The target is a bacterial translation initiation factor.

Target sequence: MSKKVTKGQGWSLVSATTEETTKVTSLSPQQQKVKIFVEKRKKGKVVTVVDNIVLNDKDMKALSKKLKAACGVGGTVGKEHIELQGDCCEKVKAWLQKANWGVA

Starting minibinder sequence: QILNLSPEEAYDFVDAAASGIYLSEEDDKAIDFFVEQYKKNPLVRDVFLEYVKDPENKIIVQNSINYLGGDEYDLRLIEVMLDVLAQQ

This is the structural model for those sequences.
């Protein structure tokens, strides 16, 4: 940890300051095959993982905001997945179904 | 030690901390860093105060306090969240 001032902390400042992420062309909602499942994390916590998402960075951020609002919880956004606090599987499935997303 | 952030970067930083920082494997260090920035960085503090004025974000922060509750790092983040909410 020492001498890591240049390294992004746990949320990665590198992602905020670089464009090294691959530019991905967003698939339409109907073309998606999203996977939804719960994982256990440290400290006895659980998260809902919304995986196998094919969206560019802008659309991923927009989706994450919609899912966080629909579930009333926080979450993180990755390149191909979104993580939400707790077990939100049913709320996520309902939202995706209403929005005509393909779910695997 | 004070980050030089654009307003958009500060919002993303606050959004990540308020809703997701504690989901990562390196969460303790990320929490400690965010708490330091909240105390030392007027931009981060002001952006977080503005962040919770949005009712959806306020609900997320309130629910994150309930989701957290583990160790000393979680408690430091909870303290910041309560401080921000109390200033509304």
């Amino acid at each position: 940890m020492s001498k890591k001032v240049t390294k992004g902390q746990g949320w990665s400042l590198v992602s905020a300051t670089t464009e090294e992420t691959t530019k991905v062309t967003s698939l339409s909602p109907q073309q998606q095959k999203v996977k939804i499942f719960v994982e256990k994390r440290k400290k006895g916590k659980v998260v809902t993982v919304v995986d196998n998402i094919v969206l560019n960075d802008k659309d991923m951020k927009a989706l994450s905001k919609k899912l966080k609002a629909a579930c009333g919880v926080g979450g993180t956004v990755g390149k191909e997945h979104i993580e939400l606090q707790g077990d939100c599987c049913e709320k996520v499935k309902a939202w995706l179904q209403k929005a005509n997303w393909g779910v695997a | 030690q004070i980050l030089n952030l654009s307003p958009e970067e500060a919002y993303d930083f606050v959004d990540a901390a308020a809703s997701g920082i504690y989901l990562s494997e390196e969460d303790d260090k990320a929490i400690d860093f965010f708490v330091e920035q909240y105390k030392k960085n007027p931009l981060v503090r002001d952006v977080f105060l503005e962040y919770v004025k949005d009712p959806e974000n306020k609900i997320i922060v309130q629910n994150s306090i309930n989701y957290l509750g583990g160790d000393e790092y979680d408690l430091r983040l909870i303290e910041v969240m309560l401080d921000v909410l109390a200033q509304q």

All structures and outcomes described here are computed predictions rather than measurements, and real binding may differ.

## Variant 1: S64N

Consider S64N, in helix 4 of the binder, where Ser64 hydrogen-bonds to target Gln85. It is predicted to hurt binding severely relative to the starting design, which remains the baseline. Asn64 keeps the hydrogen bond, but the binder shifts and its Asn63 settles against target Gly72. The larger amide may fit beside Gln85 only by displacing the helix.

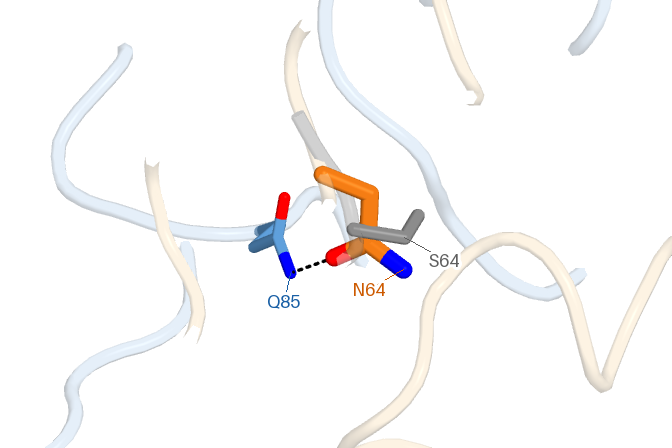
S64N beside target Gln85, with the old side chain in gray, the new one in orange and the target in blue. Throughout, dashed lines are the polar contacts of just the one model drawn; the discussion ignores those that don't recur across predictions.

## Variant 2: S19Y+A30Q

Binder Ser19, in helix 1, hydrogen-bonds to target Lys68, rests on Gly74 and shares a backbone hydrogen bond with Gly75. Binder Ala30, in helix 2, has no stable target contact. S19Y+A30Q appears detrimental to predicted binding. Tyr19 still bonds to Lys68 and lies against it and both glycines, but the pose moves and the backbone bond disappears. The ring may keep the backbones apart, although its effect is not separated from that of A30Q.

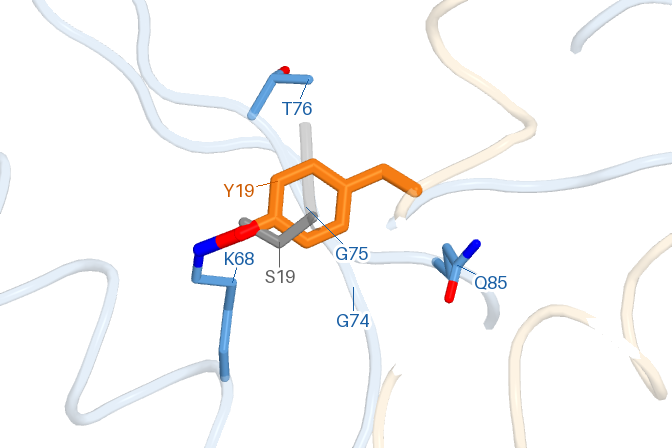
S19Y with target Lys68, Gly74, Gly75, Thr76 and Gln85.

## Variant 3: E9K

E9K reverses the charge of binder Glu9, a helix 1 residue with no persistent target contact. Predicted affinity is essentially unaltered, and the substitution is not kept. Lys9 also finds no partner, which probably explains the tolerance. Elsewhere, binder Leu23 gains a contact with target Glu83.

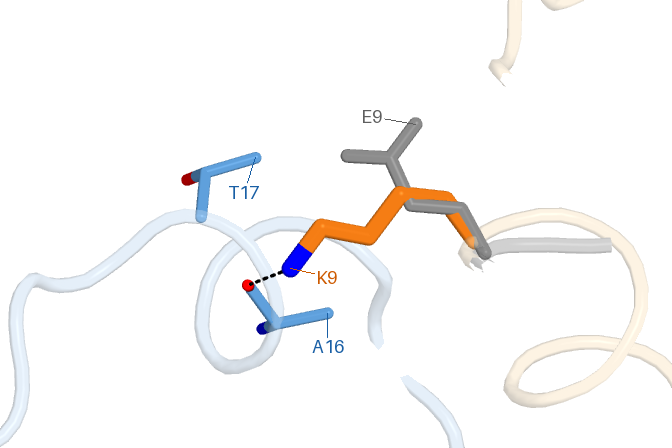
E9K with target Ala16 and Thr17.

## Variant 4: D74E+M81F

In binder helix 5, Asp74 forms salt bridges with target Lys43 and Lys45, while binder Met81 makes no lasting target contact. With D74E+M81F, modelled binding rises, and the pair enters the baseline. Glu74 keeps the same salt bridges, and Phe81 stays off the target. Glutamate may reach the lysines more comfortably, or phenylalanine may improve the binder's own packing, but neither can be credited alone.

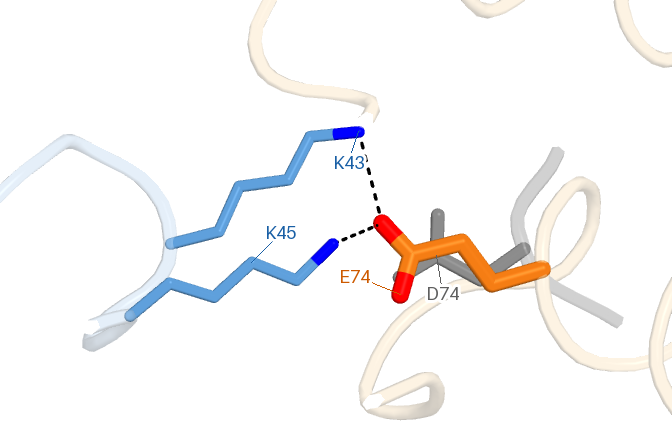
D74E with target Lys43 and Lys45.

## Variant 5: I21V

In the new baseline, binder loop residue Ile21 lies against Val47, Thr76 and Glu83 on the target's strands. By comparison, the binder carrying I21V shows no appreciable change in predicted affinity, and Ile21 is retained. Valine reaches the same residues from a shifted pose, suggesting that either branched hydrophobic side chain can cover this patch.

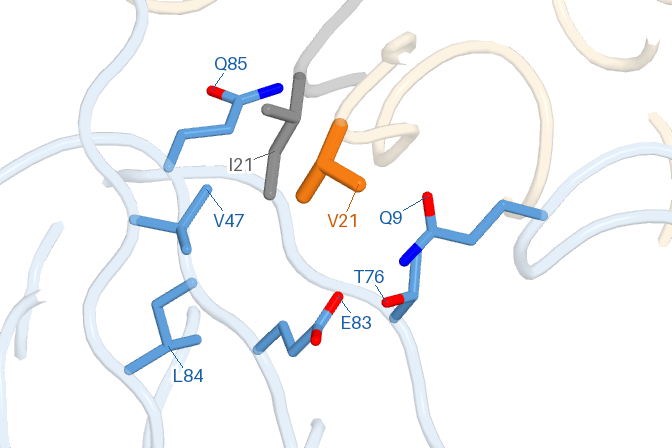
I21V with target residues including Val47, Thr76 and Glu83.

## Variant 6: L5V+L23M

Both positions lie in binder loops: Leu5 has no stable target contact, and Leu23 leans on target Arg41 and Lys45. With L5V+L23M, the binder is expected to bind less readily. Met23 instead meets target Val47, Gly75, Glu83 and Gln85, and in the altered pose binder Ile59 leaves target Gly72. This relocation may be the cost, though L5V could also contribute.

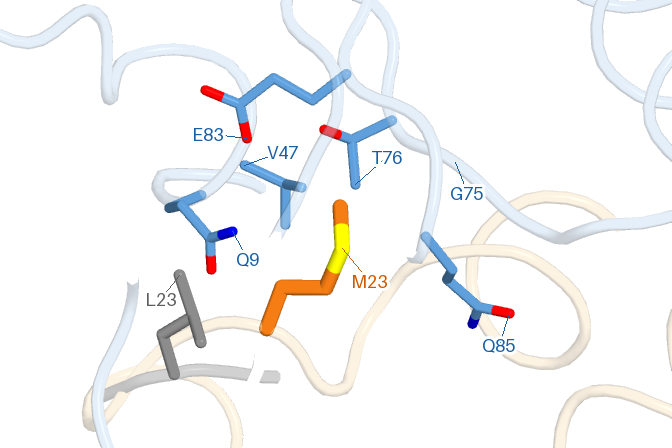
L23M with target residues including Val47, Gly75, Glu83 and Gln85, the old binder superimposed on the new pose.

## Variant 7: S19H+Y67E

Next is S19H+Y67E. Binder Ser19 engages target Lys68, Gly74 and Gly75, while binder Tyr67, in helix 4, lies against target Lys45 and Gln85. The pair is predicted to hurt binding greatly. The binder can no longer be placed reliably, so new contacts cannot be assigned. Crowding at position 19 and loss of aromatic packing at position 67 are both plausible causes.

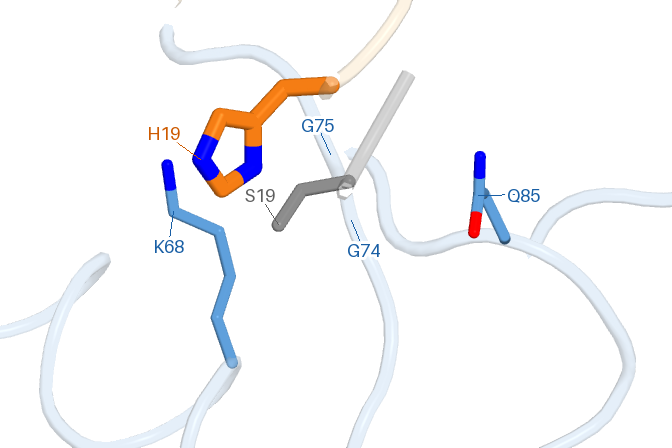
S19H with target Lys68, Gly74, Gly75 and Gln85.

## Variant 8: L5R

L5R puts a positive charge in place of binder Leu5, which does not durably touch the target. It appears detrimental to computed binding. Arg5 makes no stable contact either, yet the pose changes: binder Tyr22 bonds to target Gln85, binder Leu23 gains contacts with target Arg41 and Gly75, and binder Ile59 leaves target Gly72. The effect seems indirect, and the contacts do not explain it.

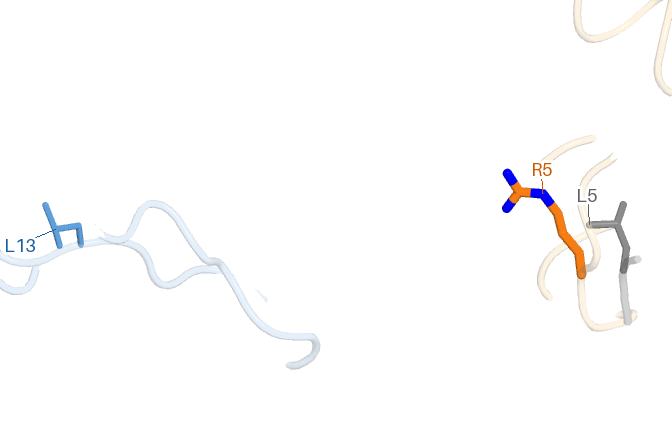
L5R with target Leu13.

## Variant 9: E74R

E74R reverses the charge of binder Glu74, the salt-bridge partner of target Lys43 and Lys45. Predicted affinity is compromised. The bridges vanish and Arg74 sits near Lys43, so attraction probably gives way to repulsion. The binder moves, and new backbone hydrogen bonds from its Tyr67 and Gly69 to target Lys45 apparently fail to compensate.

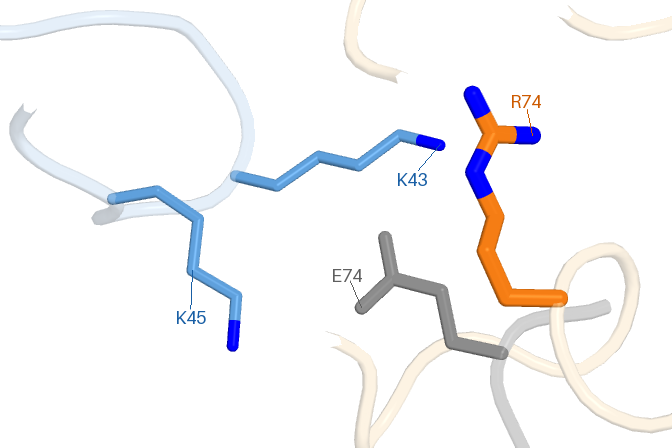
E74R with target Lys43 and Lys45.

## Variant 10: I60E

Binder Ile60, in helix 4, nestles against target Lys68, Gly72 and Val73. With I60E, modelled binding drops. Glu60 forms a salt bridge with Lys68 and touches target Gly74, but as the pose changes, binder Ser19 loses its hydrogen bonds to target Lys68 and Gly75. The new charge pair seems a poor exchange for the fit of isoleucine and the neighboring bonds it may support.

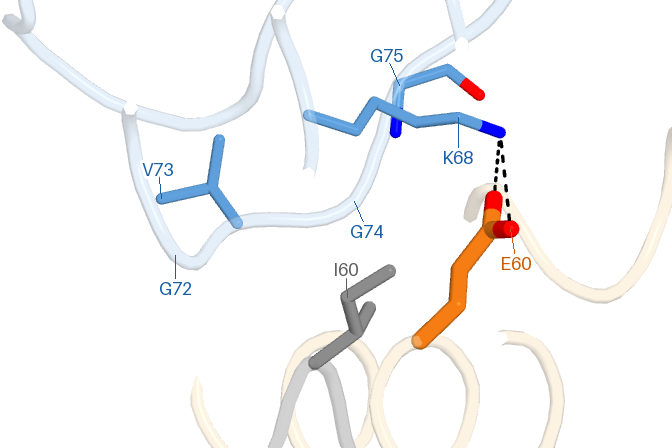
I60E with target Lys68 and Gly72 through Gly75.

## Variant 11: I60W

I60W places a large aromatic residue where binder Ile60 meets target Lys68, Gly72 and Val73. Compared with the baseline, this variant shows a large loss of predicted affinity. Trp60 spreads across target Lys65, Lys68, Val73 and Gly74, the binder is displaced, and its Ser19 again loses the bonds to Lys68 and Gly75. Shape therefore seems to matter here beyond hydrophobicity alone.

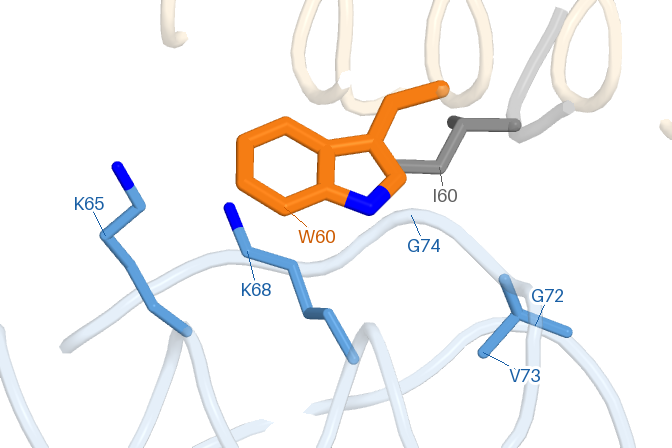
I60W with target Lys65, Lys68, Gly72, Val73 and Gly74.

## Variant 12: L23Q

Binder Leu23 rests against target Arg41 and Lys45. With L23Q, the binder is expected to bind more readily, and the substitution joins the baseline. Gln23 stays against Arg41 and hydrogen-bonds to the backbone of target Lys42, while binder Glu56 parts from target Ala69. Glutamine may suit this polar edge, but the pose also moves, so the gain need not come from the hydrogen bond.

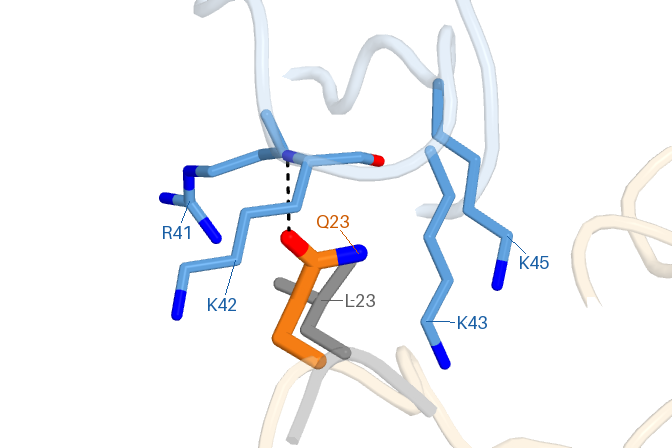
L23Q with target Arg41, Lys42, Lys43 and Lys45.

## Variant 13: S19Q+Q23Y

Consider S19Q+Q23Y, which replaces the binder's serine at target Lys68, Gly74 and Gly75 and its glutamine at target Arg41 and Lys42. It is predicted to hurt binding. Gln19 keeps the backbone bond to Gly75 but no longer hydrogen-bonds to Lys68, and Tyr23 lies on target Arg41 and Lys45 without bonding to Lys42. In the shifted pose, binder Asp15 and Ile60 also lose Lys68. A looser hold on that lysine may be responsible, though neither substitution is isolated.

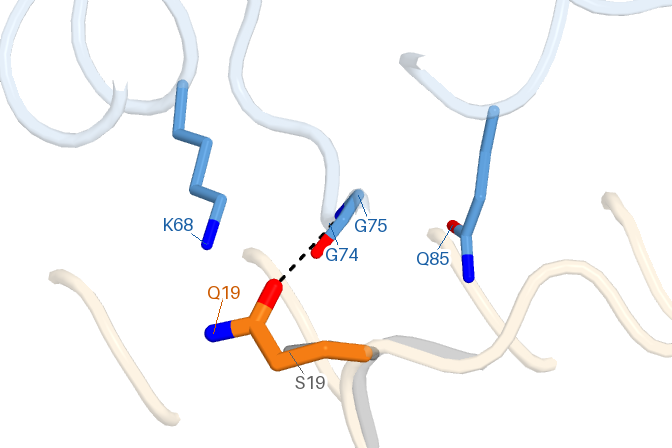
S19Q with target Lys68, Gly74, Gly75 and Gln85, the old binder superimposed on the new pose.

## Variant 14: Y22D+N63Q

Binder loop residue Tyr22 hydrogen-bonds through its backbone to target Lys45, and binder Asn63, in helix 4, bonds to the backbone of target Gly72. Y22D+N63Q appears highly detrimental to predicted binding. Asp22 gains a salt bridge with Lys45, but Gln63 only grazes target Gly72 and Val73. As the binder shifts, its Gly20 loses target Gln85 and its Ile21 loses target Val47 and Glu83. The disturbed loop, an overlong amide at position 63, or both may outweigh the new bridge.

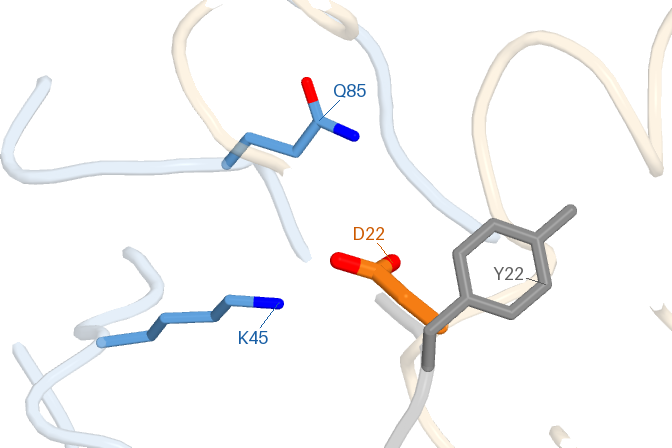
Y22D with target Lys45 and Gln85, the old binder superimposed on the new pose.

## Variant 15: D71G

D71G removes the side chain of binder loop residue Asp71, which touches target Lys43 and forms a salt bridge with it. Predicted affinity is improved, and the substitution is carried forward. Gly71 has no stable target contact, while binder Gln23 moves its hydrogen bond from target Lys42 to Arg41. The contacts do not readily explain the gain. Glycine may relax the loop while binder Asp28 and Glu74 continue to pair with Lys43.

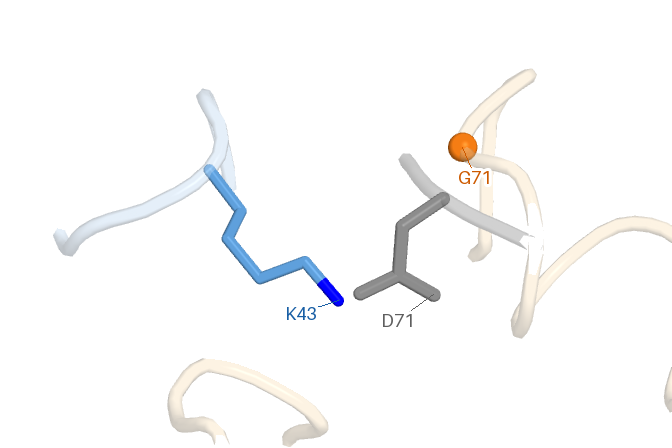
D71G with target Lys43.

## Variant 16: Q23I

Binder Gln23 now lies against target Arg41 and hydrogen-bonds to it. With Q23I, modelled binding holds about steady, and the baseline keeps glutamine. Ile23 contacts target Arg41 and Lys45 in a shifted pose, and the backbone of binder Leu68 bonds to Lys45. These contacts may offset the lost hydrogen bond, suggesting that a polar side chain is not essential here.

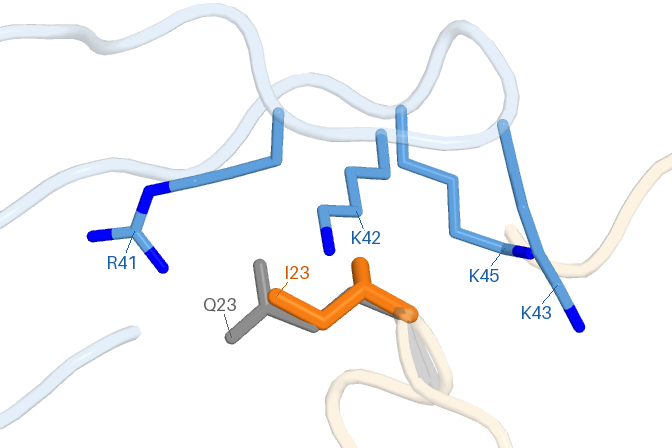
Q23I with target Arg41, Lys42, Lys43 and Lys45, the old binder superimposed on the new pose.

## Variant 17: A18F+I60L

Binder Ala18, in helix 1, bonds through its backbone to target Gln85, and binder Ile60 sits against target Lys68, Gly72 and Val73. Relative to the baseline, the binder carrying A18F+I60L shows a large loss of predicted affinity. Phe18 keeps the backbone bond, while Leu60 trades target Gly72 for Gly74. Binder Ile59 also leaves Gly72, and hydrogen bonds to target Arg41, Lys42 and Lys45 rearrange. Leucine's different branching may fit poorly, but the bulk of Phe18 could equally be responsible.

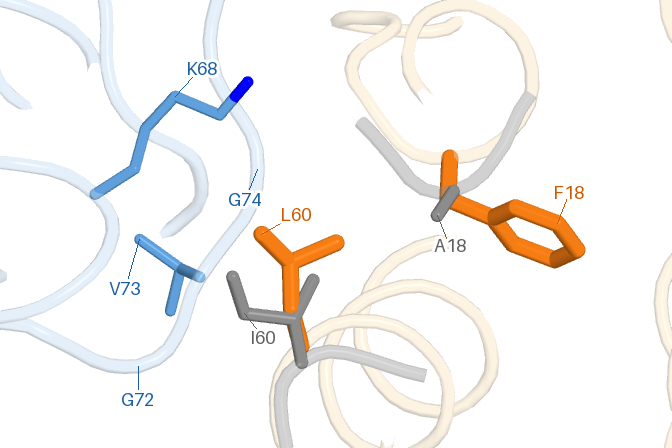
A18F+I60L with target Lys68, Gly72, Val73 and Gly74, the old binder superimposed on the new pose.

## Final design and target preferences

The best design carries L23Q+D71G+D74E+M81F. It is predicted to bind far better than the starting design, with a confidently modelled interface.

Final sequence: QILNLSPEEAYDFVDAAASGIYQSEEDDKAIDFFVEQYKKNPLVRDVFLEYVKDPENKIIVQNSINYLGGGEYELRLIEVFLDVLAQQ

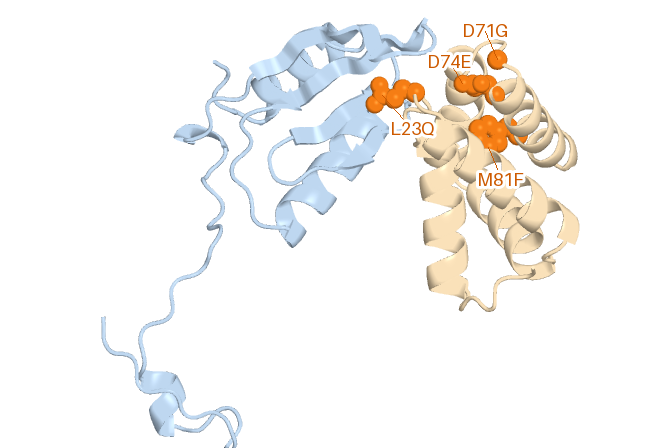
The final complex, with the target in pale blue, the binder in pale orange and side chains that differ from the start as orange spheres.

The predictions favor a close fit against target Lys68 and the glycine-rich stretch from Gly72 to Gly75. The binder supplies an acidic Asp15, a small hydrogen-bonding Ser19, branched hydrophobic Ile59 and Ile60, and a short amide at Asn63. On the target's strands, Gln85 is met by the binder's small Ser64, aromatic Tyr67 and backbone at Ala18 and Gly20, while target Val47 and Glu83 accept isoleucine or valine from binder position 21.

At the target's basic patch, the predictions favor acidic partners for Lys43 and Lys45, notably at binder position 74, supported by Asp28. Glutamine and isoleucine serve comparably at binder position 23, and glycine is preferred to aspartate at position 71, so not every salt bridge is worth keeping.

The predictions argue against arginine at binder positions 5 and 74, asparagine at 64, and glutamate or tryptophan at 60. Larger residues at position 19 also look unfavorable, although they appear only alongside other substitutions. New contacts are best avoided when they cost the binder its hydrogen bonds to target Lys68 and Gly75.